How a small binder meets a strand and two helices

The surface this binder covers has two parts: the exposed edge of a strand with charged and greasy side chains along it, and beside it a greasy groove formed by helices and loops. It belongs to the target, a HalOD1 output domain-containing protein from unclassified Haladaptatus. The binder is a 73-residue minibinder. Nothing here was tested at the bench: the structures are computed, and every effect on binding is a model's prediction.

Target sequence: MDDTNTQTPPIDPPRTTRSPHTPMSELVIQAVADAEECDPLMIAPPLYDVIDPDALDAIYARASPRIEFDYADYHIEITPARRVTLQTQ
Starting binder sequence: PPRSYLEFEQGGRTVSIEQIGRHARLEVESDDPALEFELRGRNLSLRDVLRVAALLAAGRHDAARRAFEELAQ

Predicted structure:
């Protein structure tokens, strides 16, 4: 339950144009889609072929890890602050 | 070679999992040496690495050790 009768972030989210609870797996997909300049639905291979997206989301729900892995021809780094960095290989 | 890496701190422990090529390592460091351990393995999928890490993040260290040992023949 949130208390929506005060000036809260849900009424004016921090201009991150989407849900304030975006799962980490969706942020990865969005970062790749932006780099590929394509619809997120068109990204191949699907993320679950490479990682368990529920596990990724669960880790960030309980901890603030640094994670590195390869996906979609990129080397991906995710920081404790949930920032996604891509390097082409 | 491809590198997968994960590191975090929780509950006074530092957890890391690293795979370079086919060689994987799970390490848990702690101020209490009885809680420290290191496991080595081969050919873990990234999916399996993240699943083990999720168990560690949930505090399920015995389950994580067993899962790593089963996966990292």

On the target, the strand runs through R66, I67, E68, F69 and D70, with H75 on a neighbouring strand. The helices contribute Y48, D49, V50, A55, L56, I59 and R62, and the loops I51, D52, A63 and P65. The starting binder lays its first strand along the target's strand. Its Y5 and E7 pair backbone to backbone with the target's E68 and R66, its R3 forms a salt bridge with E68, its L6 rests on I67, and its F8 covers A63 and P65. The binder's first helix fills the groove: L46 and L50 sit against I51, R47 reaches the backbone of Y48, D49 and I51, R51 forms a salt bridge with D52, and the small residues A53, A54 and A57 lie near I59.

Each round below makes one or two replacements in the baseline, the best design so far. A round becomes the new baseline only if it is predicted to improve on the old one.

Q: The first replacement is E to R at position 70, in the binder's second helix. The old E70 has no lasting contact with the target. Does reversing this charge matter?

A: It is predicted to be beneficial, and the design becomes the new baseline. R70 does not settle against the target either, and the model even loses two contacts elsewhere: the binder's Q10 with the backbone of R62, and A54 with I59. The contacts therefore do not explain the gain.

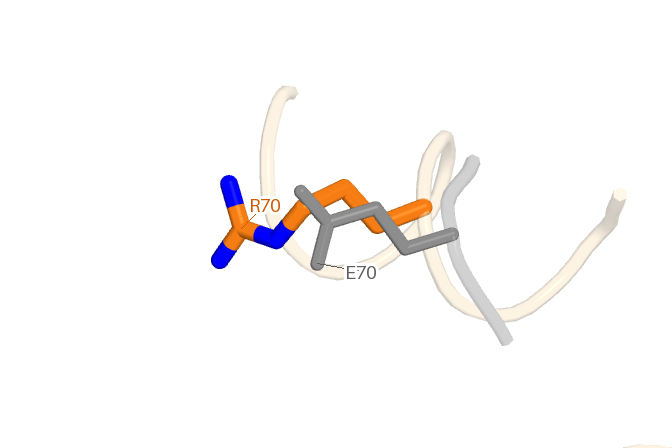
Close-up of E to R at position 70, old side chain gray and new one orange; target residues are blue in these close-ups, but none is near enough to be drawn here. The close-ups each come from a single predicted structure, whose polar contacts are dashed; some don't hold up in repeat predictions, and the text doesn't count them.

Q: Next comes R to H at position 3, at the start of the binder's first strand. In the baseline, the backbone of R3 hydrogen-bonds to the target's D70, and acidic E68 is close by. Can H do R's job here?

A: The replacement is expected to hurt, so the baseline stays. H3 only grazes E68, F69, D70 and H75, and the backbone hydrogen bond is gone, although Q10 regains its bond to the backbone of R62. A likely reason is charge: H is mostly neutral at ordinary pH, so it suits this acidic stretch less well than R.

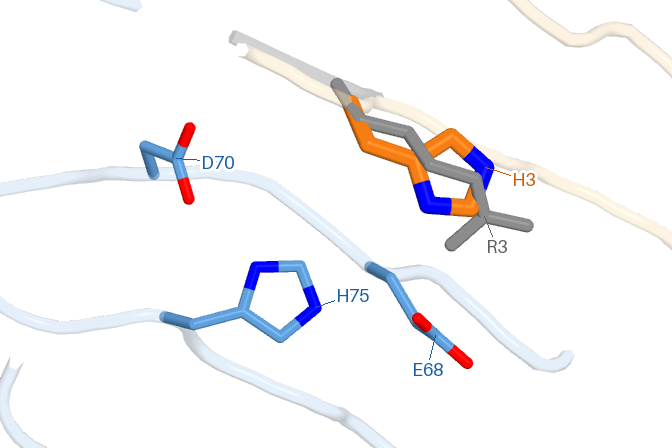
Close-up of R to H at position 3, with the target's E68, D70 and H75.

Q: Two replacements arrive together: R to L at position 13, in the binder's second strand, and L to A at position 46, in its first helix. R13 has no lasting contact with the target, while L46 lies against I51 and F69. What does the pair do?

A: The pair is predicted to be beneficial, and it becomes the baseline. L13 still makes no lasting contact, and A46 only brushes V50, I51 and F69. Elsewhere, R47 gains a backbone pairing with V50, L6 reaches P65 and Y5 lies against E68, while R51 loses its salt bridge with D52 and A53 leaves I59. Perhaps the smaller A46 lets the helix sit better, but the round cannot say which replacement deserves the credit.

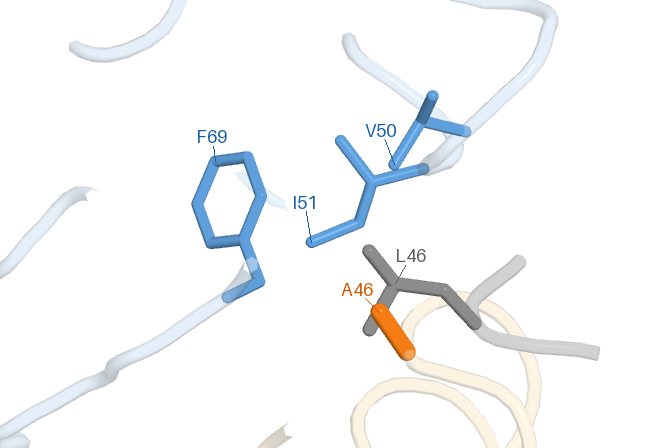
Close-up of L to A at position 46, with the target's V50, I51 and F69.

Q: What follows from R to Y at position 3 combined with L to F at position 6? Both sit in the first strand. R3 now touches E68, F69, D70 and H75 only lightly, and L6 rests on P65 and I67.

A: Together they are predicted to be strongly deleterious, and the baseline holds. Y3 actually makes more contact, lying against E68 and H75 with a backbone hydrogen bond to D70, while F6 keeps I67 but loses P65. The loss of positive charge beside E68 and D70 may contribute, though the two replacements cannot be separated.

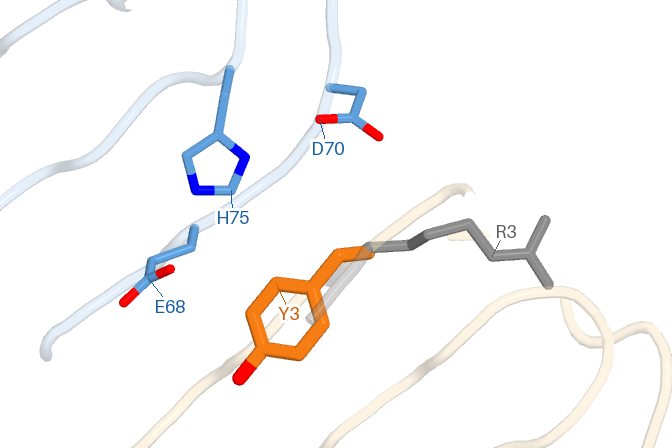
Close-up of R to Y at position 3, with the target's E68, D70 and H75.

Q: E7, in the middle of the first strand, pairs backbone to backbone with the target's R66 and also forms a salt bridge with it. How does E to K at position 7 fare?

A: Badly: it is predicted to be strongly deleterious and is not kept. K7 has only a slight contact with R66, and both the pairing and the salt bridge disappear. The probable cause is simple, since K and R are both positive and repel each other.

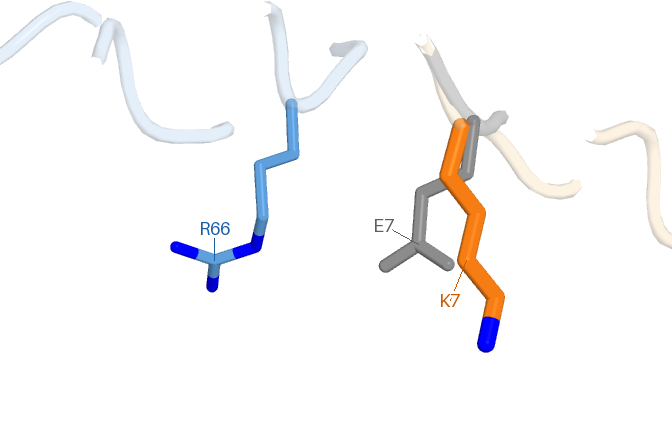
Close-up of E to K at position 7, with the target's R66.

Q: Y5 pairs backbone to backbone with the target's E68, and its side chain lies against the same residue. Would a greasy side chain without a ring serve as well, with Y to L at position 5?

A: The model expects it to hurt a great deal, so the baseline is unchanged. L5 keeps the backbone pairing but no longer covers E68. Some contacts appear elsewhere, from Q10 and A54, while R47 loses its pairing with V50 and L50 moves off L56. L is shorter than Y and has no polar group, which probably makes it a poorer neighbour for a charged residue.

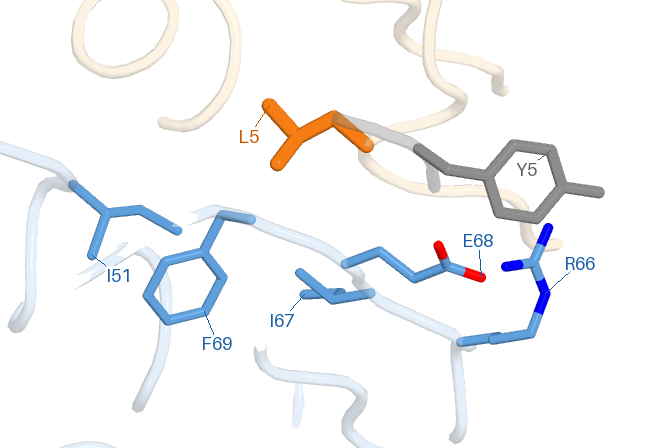
Close-up of Y to L at position 5, with the target's I51, R66, I67, E68 and F69.

Q: The ring of F8, near the end of the contacting strand, rests on the target's P65. F to Y at position 8 adds only a hydroxyl. Is that a small matter?

A: Not according to the prediction, which is strongly deleterious; the baseline remains. Y8 still rests on P65, and the helix even gains contacts with I59 and I67, while L50 loses A55. The contacts give little explanation, but a polar hydroxyl may be poorly placed beside nonpolar P65.

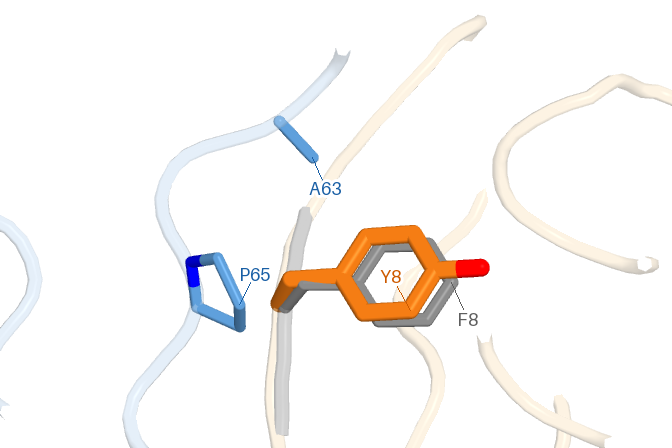
Close-up of F to Y at position 8, with the target's A63 and P65.

Q: This round pairs Q to K at position 10, in the first strand, with A to W at position 57, in the first helix. Q10 grazes the target's R62 and A63, and A57 grazes R62. Does a large ring help here?

A: The round is predicted to be neutral, so the baseline is kept. W57 now lies against R62 and A63, while K10 has no lasting contact. The ring's gain may be offset by placing a positive K near positive R62, but the combined result cannot show that.

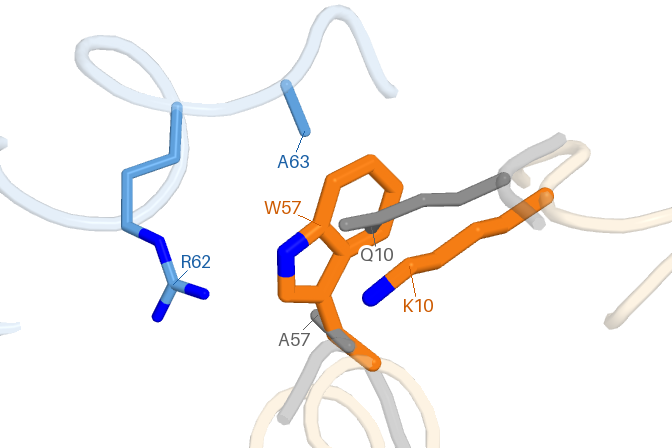
Close-up of A to W at position 57 and Q to K at position 10, with the target's R62 and A63.

Q: W is also placed one helical turn earlier, with A to W at position 54, alongside E to N at position 7. A54 slightly touches the target's I59, and E7 holds R66 through its backbone pairing and salt bridge. What is the balance?

A: The pair is expected to hurt, and the baseline stands. W54 does settle against I59, but N7 pairs with E68 instead of R66, and the salt bridge is gone. N has no charge to offer R66, which is a plausible cost, although W54 may share the blame.

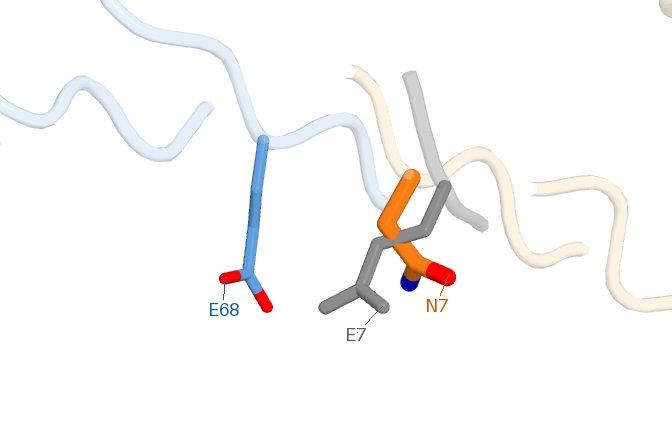
Close-up of E to N at position 7, the old binder laid onto the new pose, with the target's E68.

Q: Consider E to G at position 7 with A to I at position 46. E7 has the same two links to the target's R66, and A46 lightly touches V50, I51 and F69. Can a greasier helix make up for a bare strand position?

A: The prediction is strongly deleterious, so nothing is carried forward. I46 packs against I51 and F69, and G7 keeps the backbone pairing with R66, but G has no side chain to form the salt bridge. L6 also leaves P65, and R47 loses its pairing with V50. The missing charge is a likely factor, but the share due to I46 is unknown.

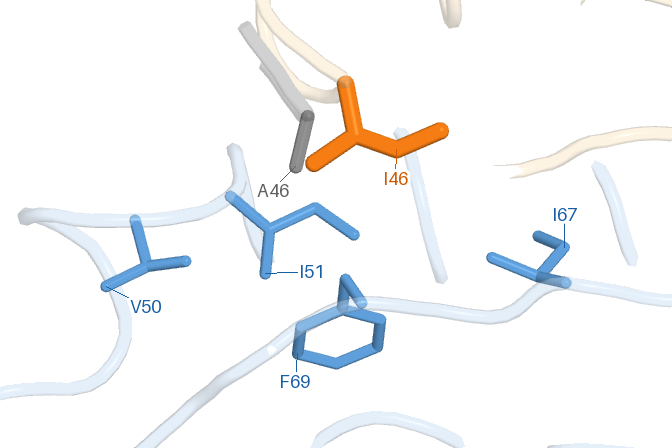
Close-up of A to I at position 46, with the target's V50, I51, I67 and F69.

Q: What if the ring at position 8 gives way to a flexible, nonpolar chain, F to M? The baseline F8 rests on the target's P65.

A: This too is predicted to be strongly deleterious, and the baseline stays. M8 still touches P65, and R51 recovers its salt bridge with D52, but L6 loses P65 and L50 loses A55. M is greasy but not aromatic, so a flat, rigid ring may be what suits this spot.

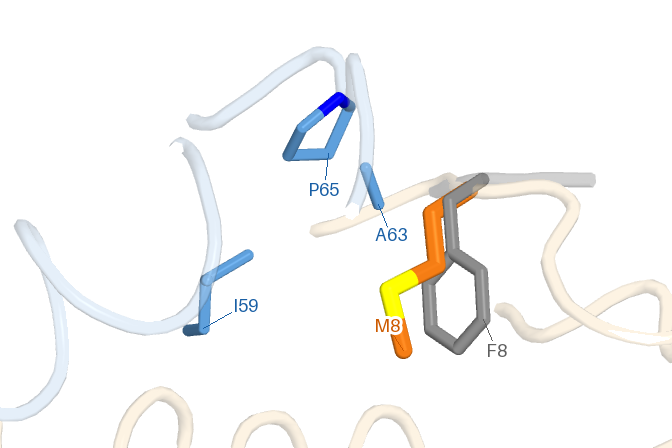
Close-up of F to M at position 8, with the target's I59, A63 and P65.

Q: Now E to Q at position 7 joins A to Q at position 46. E7 pairs with the target's R66 and bridges to it, while A46 makes only light contact with V50, I51 and F69. Is Q, so close to E in shape, good enough?

A: The two together are expected to hurt badly, and the baseline is retained. Q7 keeps the backbone pairing but not the salt bridge. Q46 gains a hydrogen bond to the backbone of D70, and R51 regains its bridge to D52, yet Y5, L6 and L50 each lose a contact. Q matches E in size but lacks its charge, which probably matters opposite R66.

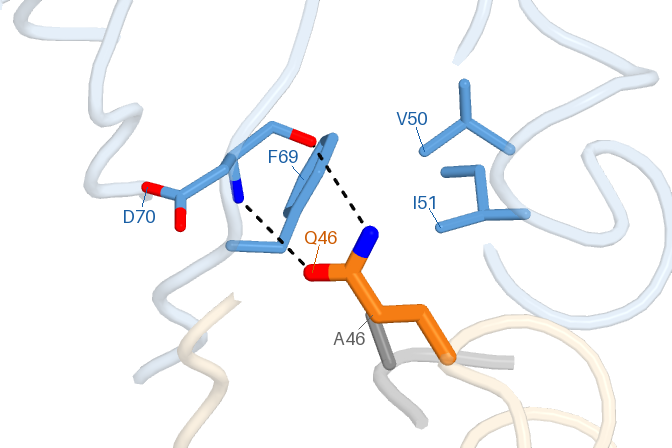
Close-up of A to Q at position 46, with the target's V50, I51, F69 and D70.

Q: L50, in the middle of the first helix, is surrounded by the target's I51, A55, L56 and I59. What does L to H at position 50 do in such greasy company?

A: It is predicted to be deleterious, and the baseline does not change. H50 touches I51, I67 and F69 but gives up A55, L56 and I59. R51 regains its salt bridge with D52, without rescuing the design. The likely reason is polarity: H is a poor match for a nonpolar pocket.

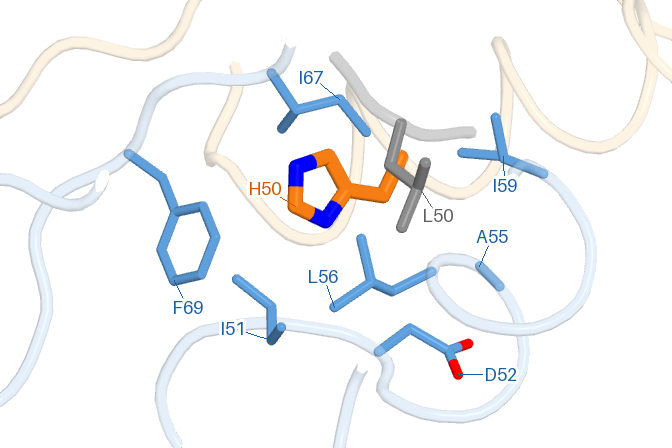
Close-up of L to H at position 50, with the target's I51, D52, A55, L56, I59, I67 and F69.

Q: Position 8 returns with F to I, a greasy residue that is branched rather than ringed. Does I hold the place of F8 on the target's P65?

A: It does not, and the replacement is predicted to be strongly deleterious; the baseline survives. The whole pose shifts. I8 turns up against I67, E7 now pairs with E68, a residue of the same charge, and E9 takes over the pairing with R66. Without the ring on P65, the strand may be less well held in its alignment.

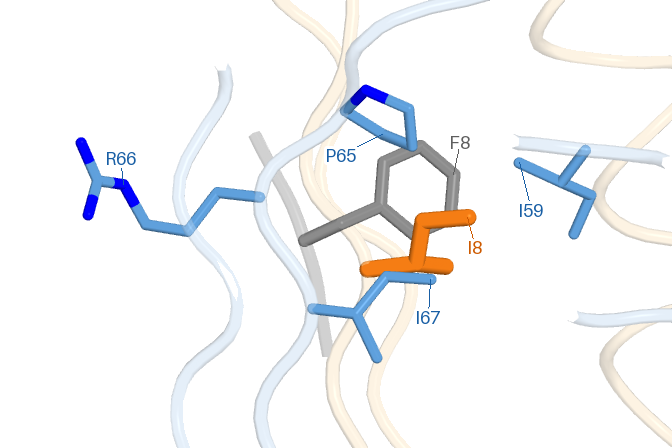
Close-up of F to I at position 8, the old binder laid onto the new pose, with the target's I59, P65, R66 and I67.

Q: At position 5, Y to H keeps a ring, though a smaller and more polar one. Y5 pairs with the target's E68 and lies against it. Is any ring enough?

A: Apparently not, as the model calls this strongly deleterious and the baseline stays. H5 keeps the backbone pairing but, like L in the earlier round, no longer covers E68. A54 gains contacts with A55 and I59, while L6 loses P65. The smaller size of H is a reasonable explanation for the lost cover.

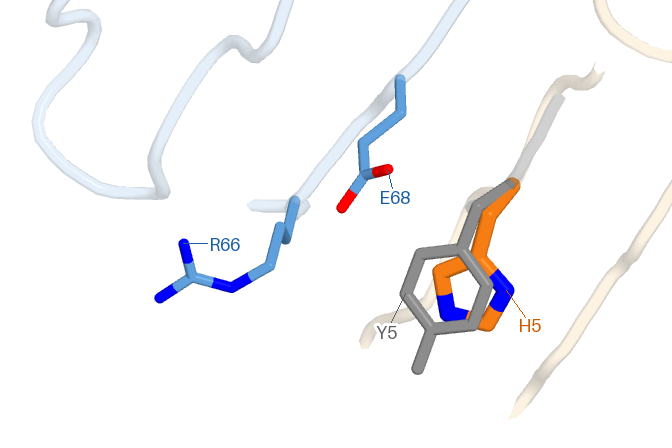
Close-up of Y to H at position 5, with the target's R66 and E68.

Q: Two more positive charges come together: Q to R at position 10, in the first strand, and L to R at position 44, in a loop. Q10 grazes the target's R62 and A63, and L44 has no lasting contact. Do the longer side chains find partners?

A: One does, but the pair is still predicted to be strongly deleterious, and the baseline is kept. R10 lies against R62 and hydrogen-bonds to its backbone, while R44 touches nothing steadily. Y5, L6 and R47 each lose a contact. Bringing R10 up to R62 sets like charges together, a possible cost, though R44 may contribute too.

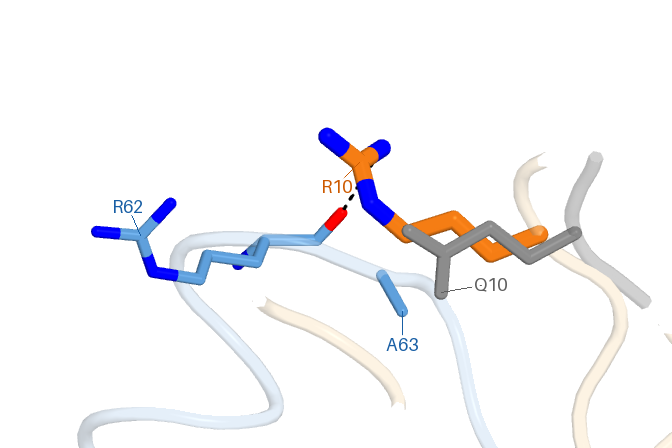
Close-up of Q to R at position 10, with the target's R62 and A63.

Q: R47, near the start of the first helix, uses its side chain to hydrogen-bond to the backbone of the target's Y48 and D49. Its own backbone pairs with V50, and it rests on I51. With R to K at position 47, the charge is unchanged. Is charge all that counts?

A: The replacement is expected to hurt severely, so the baseline stands. K47 still bonds to the backbone of Y48 and lies against D49, I51 and D52, but the bond to the backbone of D49 and the pairing with V50 are lost. K has fewer hydrogen-bonding groups than R, which probably explains part of the drop.

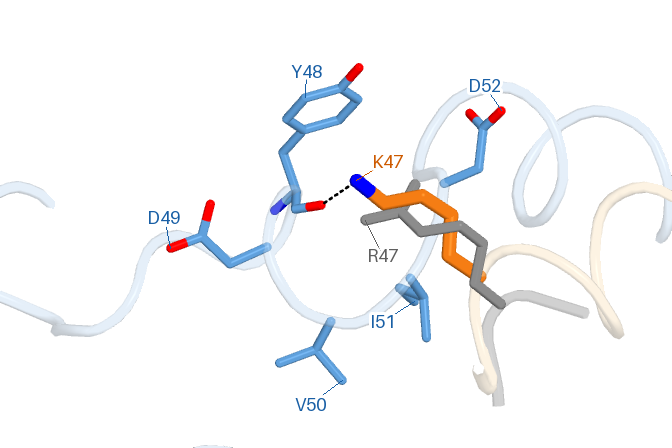
Close-up of R to K at position 47, with the target's Y48, D49, V50, I51 and D52.

Q: Finally, A to K at position 46 is made alone. A46 lightly touches the target's V50, I51 and F69. Does a long charged chain have room here?

A: It is predicted to be strongly deleterious and is not adopted. K46 lies against V50, but Y5 loses its cover of E68, L6 leaves P65, and R47 loses its pairing with V50. A long, charged side chain is probably unwelcome among these nonpolar neighbours.

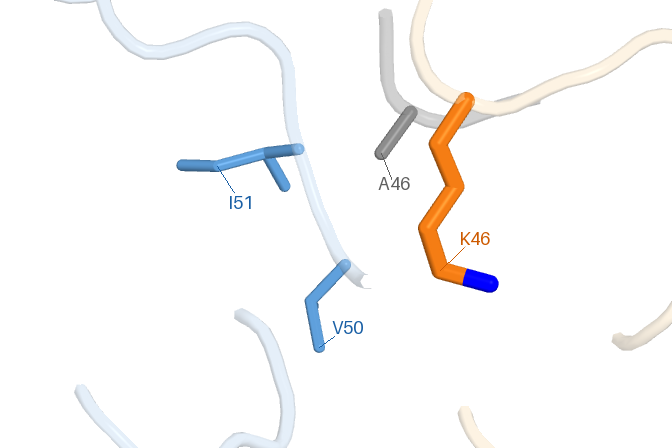
Close-up of A to K at position 46, the old binder laid onto the new pose, with the target's V50 and I51.

The best design is therefore the one reached by the replacement at position 70 followed by the pair at positions 13 and 46. It is predicted to be far better than the start, and the model is confident of its interface.

Final binder sequence: PPRSYLEFEQGGLTVSIEQIGRHARLEVESDDPALEFELRGRNLSARDVLRVAALLAAGRHDAARRAFERLAQ

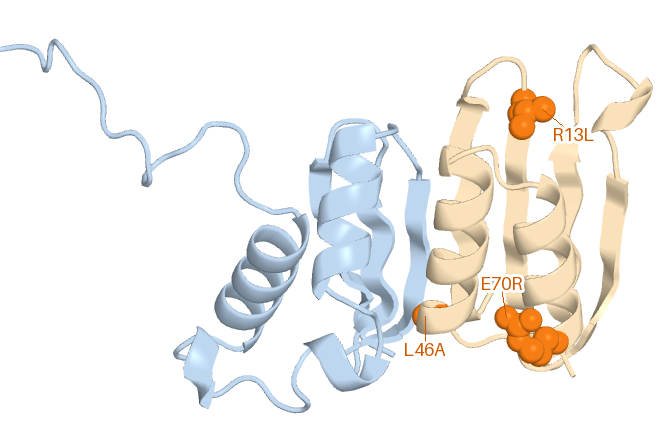
The whole final complex, target pale blue and binder pale orange, with the side chains that differ from the start as orange spheres.

What does this target want from a binder? The predictions favor a strand laid along R66 to E68 and a helix set into the groove beside it. On the strand, position 5 calls for Y, which pairs with E68 and covers it; L and H keep the pairing but lose the cover. Position 7 calls for a negative side chain facing R66. K fails there on its own, and N, G and Q fail in company with other replacements. Position 8 calls for the plain aromatic ring of F on P65, since Y, M and I are all predicted to be much worse. Position 3 seems to favor R near the acidic E68 and D70, with the firmer evidence coming from H alone. L6, which rests on P65 and I67, was replaced only alongside position 3, so its own need is less certain.

On the helix, position 47 favors R, whose side chain reaches the backbone of Y48 and D49; K, the only alternative tried, falls well short. Position 50 favors a greasy side chain such as L among I51, A55, L56 and I59, and H is a poor substitute. Position 46 seems to favor a small A. K alone is strongly unfavorable there, while I and Q were tried only with changes at position 7, and A itself arrived together with L13.

The things to avoid are positive charge against R66, polar groups in the greasy groove, and the assumption that more contact means better binding. W57 gained contact in a neutral round, and W54 and I46 gained it in rounds predicted to be worse. The benefit of R70, far from any target contact, is a reminder that the interface does not explain everything.